# Reshaping a nanobody against an excisionase-family protein

A tryptophan, set in a helix near several leucines and lysines, marks this site on an excisionase-family DNA binding domain protein from Caldicellulosiruptor acetigenus. All structures and binding outcomes here come from computation, not measurement.

Target sequence: MEIINLQKQREKIKRATYNIEEIAKLLGVSYKLASKLVHSKGFPKIQIGRRILVPKDLFWDWLKTNPEIKI

Starting nanobody: QVQLVESGGGLVQAGGSLRLSCAASGRTDSINAMGWFRQAPGKERDIVAAIIRYIDITYYADSVKGRFTISRDNAKNTVYLQMNSLKPEDTAVYYCNAIHSDKPIGLVELSWGQGTQVTVSS

The two are predicted to dock like this:
């Protein structure tokens, strides 16, 4: 039961968040530049240990209010 | 420069279907993702669906999952939104958008179409 619940929680987080590589592909920039953007102050992120995850809904809300981005 | 032209909007009864199209022109090789936002009267423009150009990674807002399908035709530089099981709350102006970049300088920009009206009557 506990192992199944943990896997369901991890799957929900995976479906609800982008990782840095996915952000790079969405924005059409290198991983290095995407990482720089995601780590910047004001960018919507959740840090879980060493992992940085970007809630999908917050990314799209952020993007529509930032129509020109210089990284 | 990237230009986006939407088509396919209209008036439809609840439960019906519509297919929106968005044709991109200009510097289309700079486009990395395309998608659809919608804006109902008195509301902000909100994400509906998006697709990454070169791989089959899609996004759908929770309110449209299972009813809407985004797809692309790379040869025509066109994305489509198939909207099934339409509800009155889907009534909005639907805007195509594109995310495009100048990779050497790290500049990322959004482009928007003019919008197409979708009206779902009960």
């Amino acid at each position: 039961m506990e192992i199944i619940n943990l896997q369901k929680q991890r799957e929900k987080i995976k479906r609800a968040t982008y990782n840095i590589e996915e952000i790079a592909k969405l924005l059409g920039v290198s991983y290095k530049l995407a990482s720089k953007l995601v780590h910047s102050k004001g960018f919507p992120k959740i840090q879980i240990g060493r992992r940085i995850l970007v809630p999908k809904d917050l990314f799209w809300d952020w993007l529509k209010t930032n129509p020109e981005i210089k990284i | 420069q990237v230009q986006l032209v939407e088509s396919g909007g209209g008036l439809v009864q609840a439960g019906g279907s519509l297919r929106l199209s968005c044709a991109a022109s200009g510097r289309t090789d700079s486009i990395n993702a395309m998608g659809w936002f919608r804006q109902a009267p008195g509301k902000e423009r909100d994400i509906v669906a998006a697709i990454i150009r070169y791989i089959d990674i899609t996004y759908y807002a929770d309110s449209v999952k299972g009813r809407f399908t985004i797809s692309r035709d790379n040869a025509k530089n066109t994305v489509y939104l198939q909207m099934n099981s339409l509800k009155p709350e889907d009534t909005a102006v639907y805007y195509c958008n594109a995310i495009h970049s100048d990779k050497p300088i790290g500049l990322v920009e959004l482009s928007w179409g003019q919008g197409t009206q979708v009206t779902v009557s009960s």

Numbering runs sequentially along each chain, without an antibody scheme. The nanobody's F37, I47 and A50 lie against that tryptophan, target W60. CDR2 meets the target helix carrying K25 and L26, while CDR3 pairs backbone to backbone with the target's tail, from P67 to I71. Each candidate mutates the current lead, initially the starting nanobody, and is compared with it.

## 1. V108L

In CDR3, V108 touches target L27 and I69 and hydrogen-bonds to the I69 backbone.

The result is a large predicted loss. No reliable binding arrangement emerges. Valine's compact, branched shape suits strand pairing, and the longer leucine may not fit.

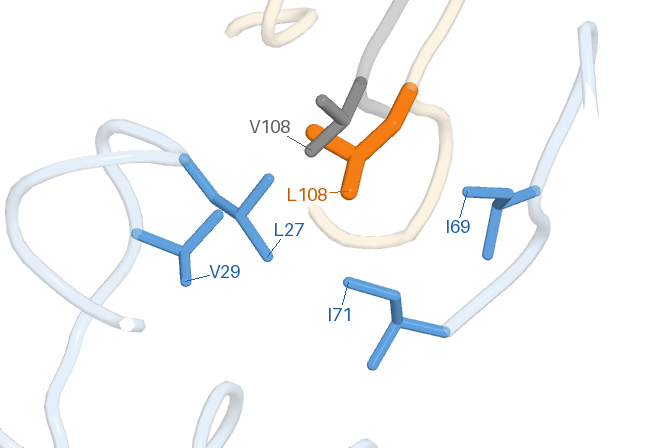
V108L near target L27 and I69, with the old side chain gray, the new one orange and target residues blue. Each close-up shows one of several predicted models, with close polar atoms joined by dashes; the text counts only contacts that most of the models share.

## 2. S101R and G106R

Both sit in CDR3. S101 hydrogen-bonds to the backbone of target L27 and G28, and G106 pairs with the backbone of target I71.

Predicted binding hardly moves, so the lead stays. R101 keeps only the G28 bond, while R106 retains the pairing and adds contacts with I71, to no net benefit.

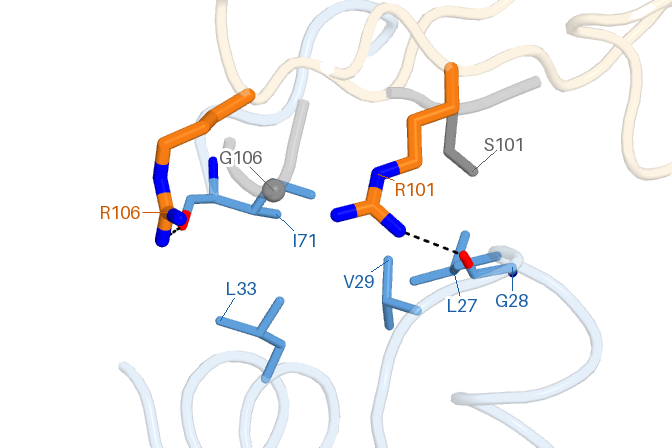
S101R and G106R with target L27, G28 and I71.

## 3. I99V and E109R

CDR3's I99 rests against target L27, W60 and L63. Farther along the loop, E109 lies beside target E68, which is also negative.

A predicted gain makes this the current lead. R109 replaces repulsion with a salt bridge to E68. V99 trades L63 for L26, and CDR1 gains contacts with target L26 and L27. Charge matching is a plausible cause, although neither mutation is tested alone.

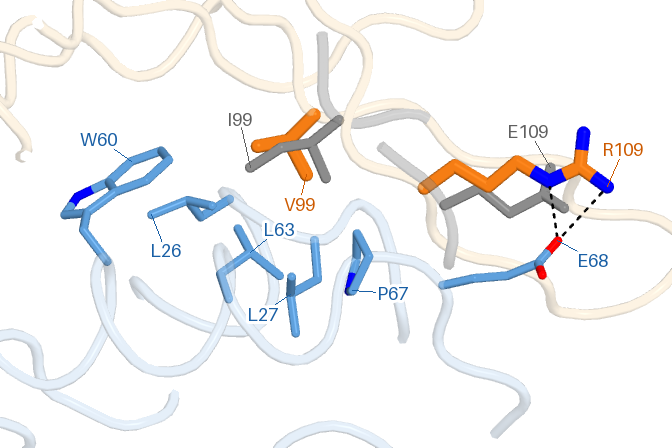
I99V and E109R with target L26, L27, W60 and E68.

## 4. Y54E

Y54, in CDR2, has no lasting contact with the target.

The mutation brings a predicted gain and is carried forward. E54 lies against target K25, and binder I52 now reaches target Y18. A flexible polar side chain probably suits this lysine better than the ring does.

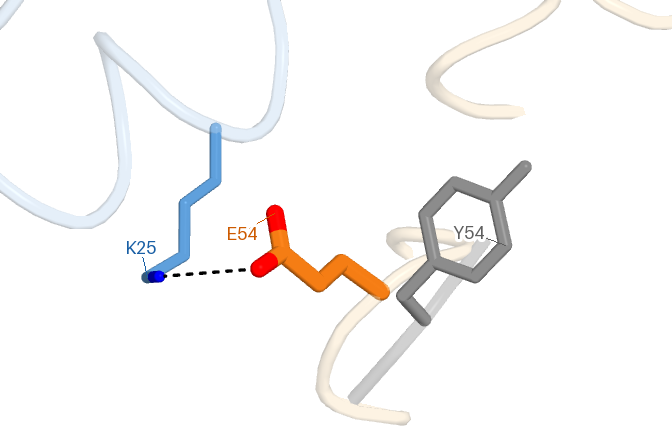
Y54E beside target K25.

## 5. R53L, S101T, D102N and K103L

R53 in CDR2 and D102 in CDR3 make no persistent target contact. S101 now only brushes target L27 and G28, and K103 grazes G28.

Together they yield a predicted gain, and all four enter the lead. T101 hydrogen-bonds to the L27 backbone, L103 skims G28 and I71, and binder I52 adds target E22. L53 and N102 remain out of contact. No single mutation can be credited.

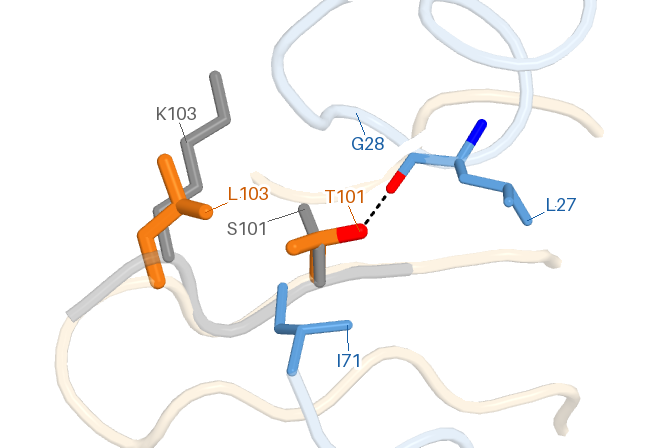
S101T and K103L with target L27, G28 and I71.

## 6. E54Q, I57S, L103Y and I105E

In the current lead's CDR2, E54 forms a salt bridge with target K25 and I57 touches target E22. In CDR3, L103 skims target G28 and I71, while I105 has no regular partner.

The prediction is essentially unchanged, and none is kept. Q54 touches K25 without the bridge, S57 loosens from E22, Y103 hydrogen-bonds to the G28 backbone, and E105 finds no partner. These positions seem tolerant, though effects could cancel.

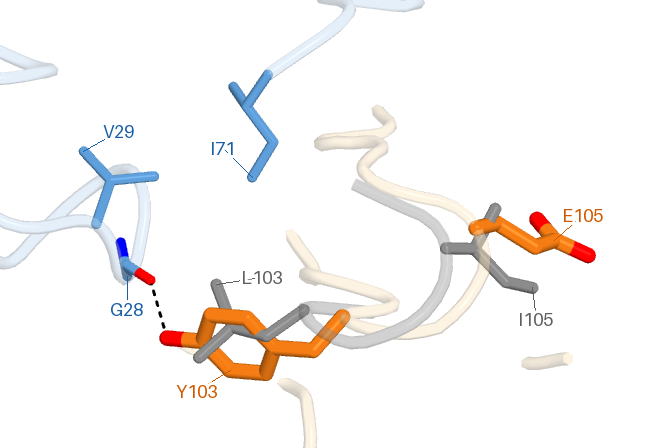
L103Y and I105E near target G28, V29 and I71.

## 7. I57S

This candidate isolates the mutation of I57, the CDR2 residue against target E22.

Neither gain nor loss is predicted, and the lead stands. Serine only grazes E22. Binder D46 and E54 lose their salt bridges, and binder T58 loses its backbone bond to target K56, so these contacts appear dispensable here.

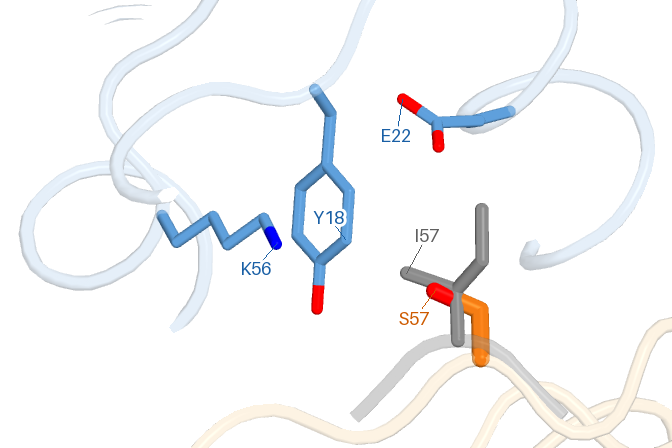
I57S with target Y18, E22 and K56.

## 8. T101S and G106A

In CDR3, T101 hydrogen-bonds to the backbone of target L27, and G106 to that of target I71.

Predicted binding holds level, leaving the lead in place. S101 gives up its bond, suggesting that this bond alone does not explain candidate 5. A106 keeps the pairing, which needs only main-chain atoms.

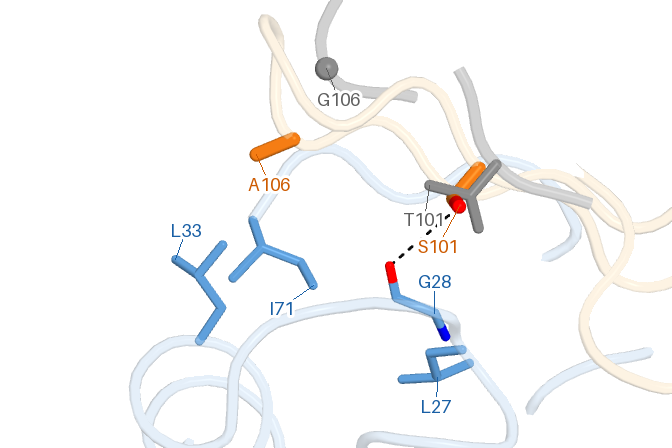
T101S and G106A with target L27, G28 and I71.

## 9. I52V and Y59R

CDR2's I52 nestles among target Y18, E22, K25 and L26. Y59, also in CDR2, lies along target K56 and D57.

A large predicted loss rules the pair out. The shorter V52 no longer reaches Y18 or E22. R59 gains a salt bridge to D57 but puts positive charge beside K56. Either mutation could be responsible.

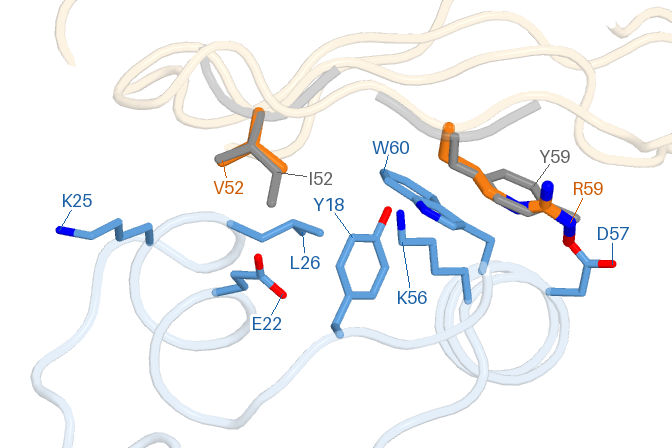
I52V and Y59R with target Y18, E22, K56 and D57.

## 10. I57W

Tryptophan replaces CDR2's I57, which contacts target E22.

This gives a predicted loss and is dropped. W57 still touches E22, but binder I52 no longer does. Since serine is tolerated here, the large ring may be crowding its neighbor.

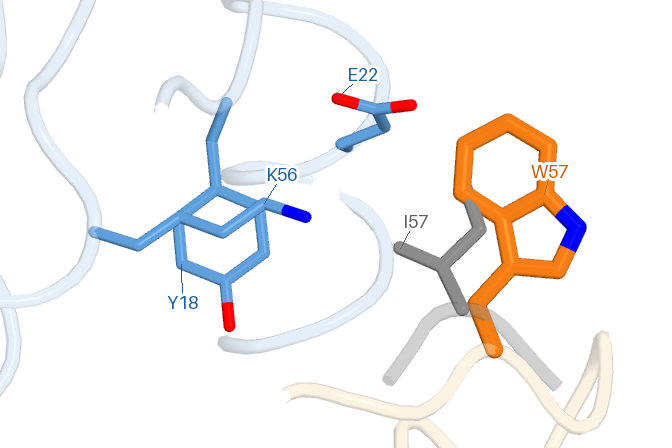
I57W with target Y18, E22 and K56.

## 11. N32S, I52Y, Y59S and R109K

CDR1's N32 touches target L26, L27 and G28 and hydrogen-bonds to the L27 backbone. I52 sits between target Y18 and L26, Y59 covers target K56 and D57, and R109 bridges to target E68.

The predicted loss is large, and the lead is retained. No dependable complex is found. Tyrosine may overfill position 52 while the serines remove packing, but the causes cannot be separated.

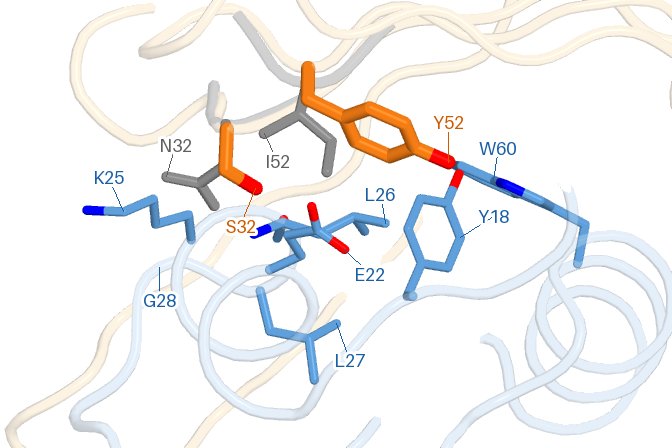
I52Y and N32S, overlaid on the lead's pose, with target Y18, L26, L27 and G28.

## 12. N97F, V99Y, L103H and G106E

All lie in CDR3. N97 grazes target W60, V99 touches target L26, L27 and W60, L103 skims target G28 and I71, and G106 pairs with I71.

The set is discarded after a large predicted loss. F97 leans on W60, but Y99 exchanges valine's partners for L63. H103 only brushes G28, and E106 leaves I71 for target L33. Extra bulk near W60 may push the loop out of place.

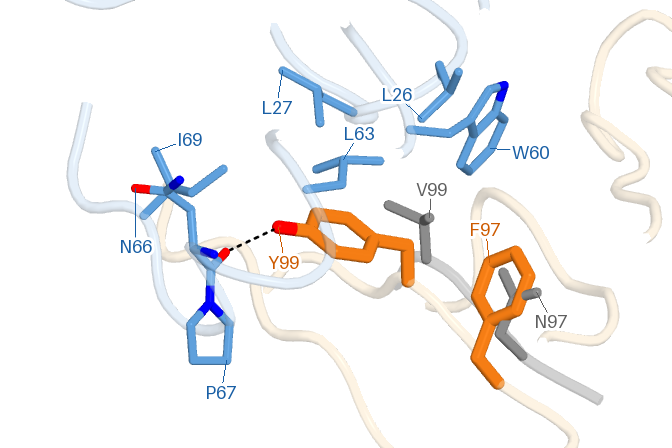
V99Y and N97F with target L26, L27, W60 and L63.

## 13. I52V and R109F

I52 spans target Y18, E22, K25 and L26, while R109 holds the salt bridge to target E68.

A predicted loss leaves the lead unchanged. V52 again lets go of Y18 and E22, and F109 touches E68 without balancing its charge. Both candidates carrying I52V fare poorly, which hints that isoleucine's reach matters, though neither isolates it.

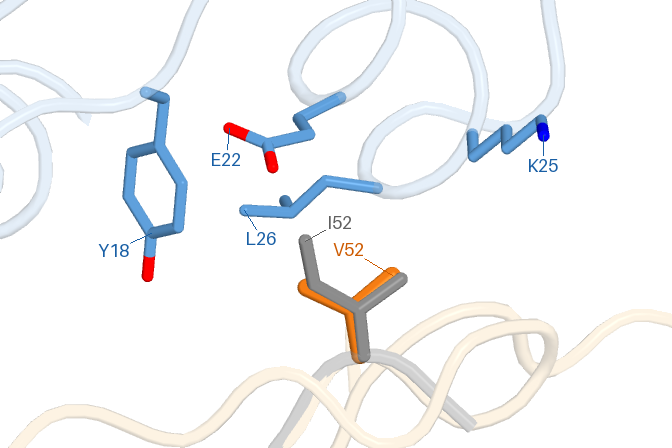
I52V with target Y18, E22, K25 and L26.

## 14. A50F, Y59F, T101M and G106Y

In CDR2, A50 sits against target W60 and Y59 against target K56 and D57. In CDR3, T101 and G106 bond to the backbones of target L27 and I71, respectively.

The combination suffers a large predicted loss and is set aside. It has no trustworthy placement on the target. A ring at position 50 could collide with W60, though the other mutations may contribute.

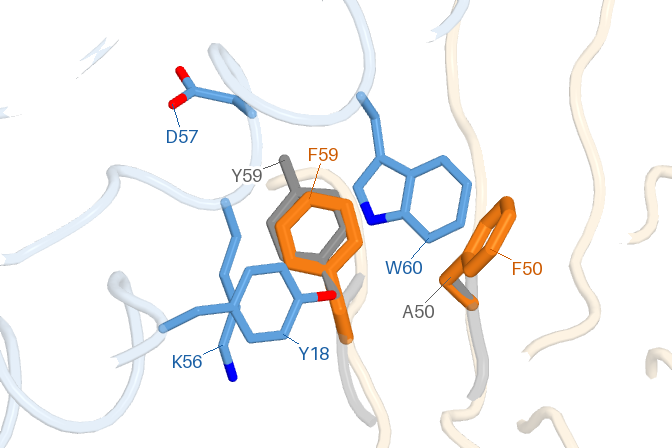
Y59F and A50F, overlaid on the lead's pose, with target K56, D57 and W60.

## 15. E54Q and L107I

CDR2's E54 bridges to target K25, and CDR3's L107 rests against target E68.

Predicted binding is about the same, so neither is adopted. Q54 and I107 keep their partners. The salt bridge disappears, suggesting that candidate 4's predicted gain does not depend on negative charge.

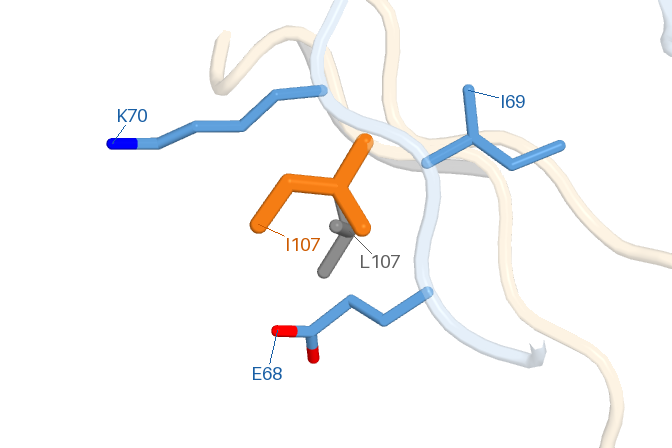
L107I with target E68, I69 and K70.

## 16. L107I

Here the only mutation is at L107, the CDR3 neighbor of target E68.

No real change is predicted, and the lead remains. I107 still touches E68, while binder R109 loses its packing there but keeps the salt bridge. Either branched side chain seems to serve.

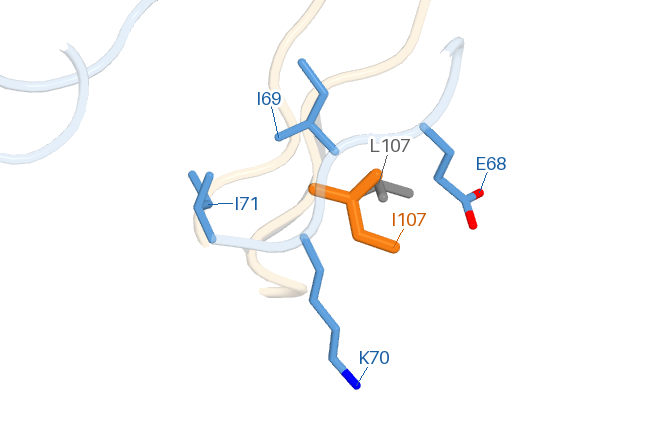
L107I with target E68, I69, K70 and I71.

## What this target wants from a binder

The best design is candidate 5, carrying R53L, Y54E, I99V, S101T, D102N, K103L and E109R. It shows a large predicted gain over the start, with a confidently modelled interface.

Final nanobody: QVQLVESGGGLVQAGGSLRLSCAASGRTDSINAMGWFRQAPGKERDIVAAIILEIDITYYADSVKGRFTISRDNAKNTVYLQMNSLKPEDTAVYYCNAVHTNLPIGLVRLSWGQGTQVTVSS

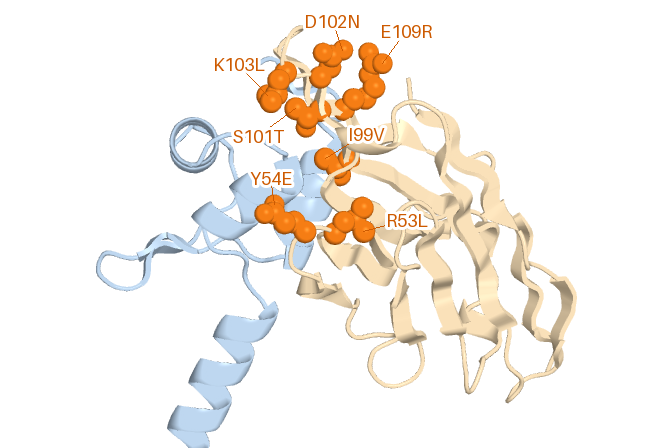
The final complex, with the target pale blue, the binder pale orange and side chains that differ from the start as orange spheres.

The predictions favor a close hydrophobic fit around target L26, L27 and W60, supplied by binder F37, I47, A50 and V99. They also favor CDR3 pairing with the target's tail through positions 106, 108 and 110, with valine at 108 and arginine at 109 facing target E68.

Along the target's K25 helix, they favor isoleucine at binder position 52 and glutamate or glutamine at 54. Binder N32 and Y59 look worth keeping, although they are only ever changed alongside other residues. Binder positions 101, 103 and 107 appear more forgiving.

The predictions argue against leucine at 108 and tryptophan at 57. Less certainly, they disfavor rings at 50, 52 or 99 and negative charge at 109. An added salt bridge seems unlikely to make up for a poorer fit.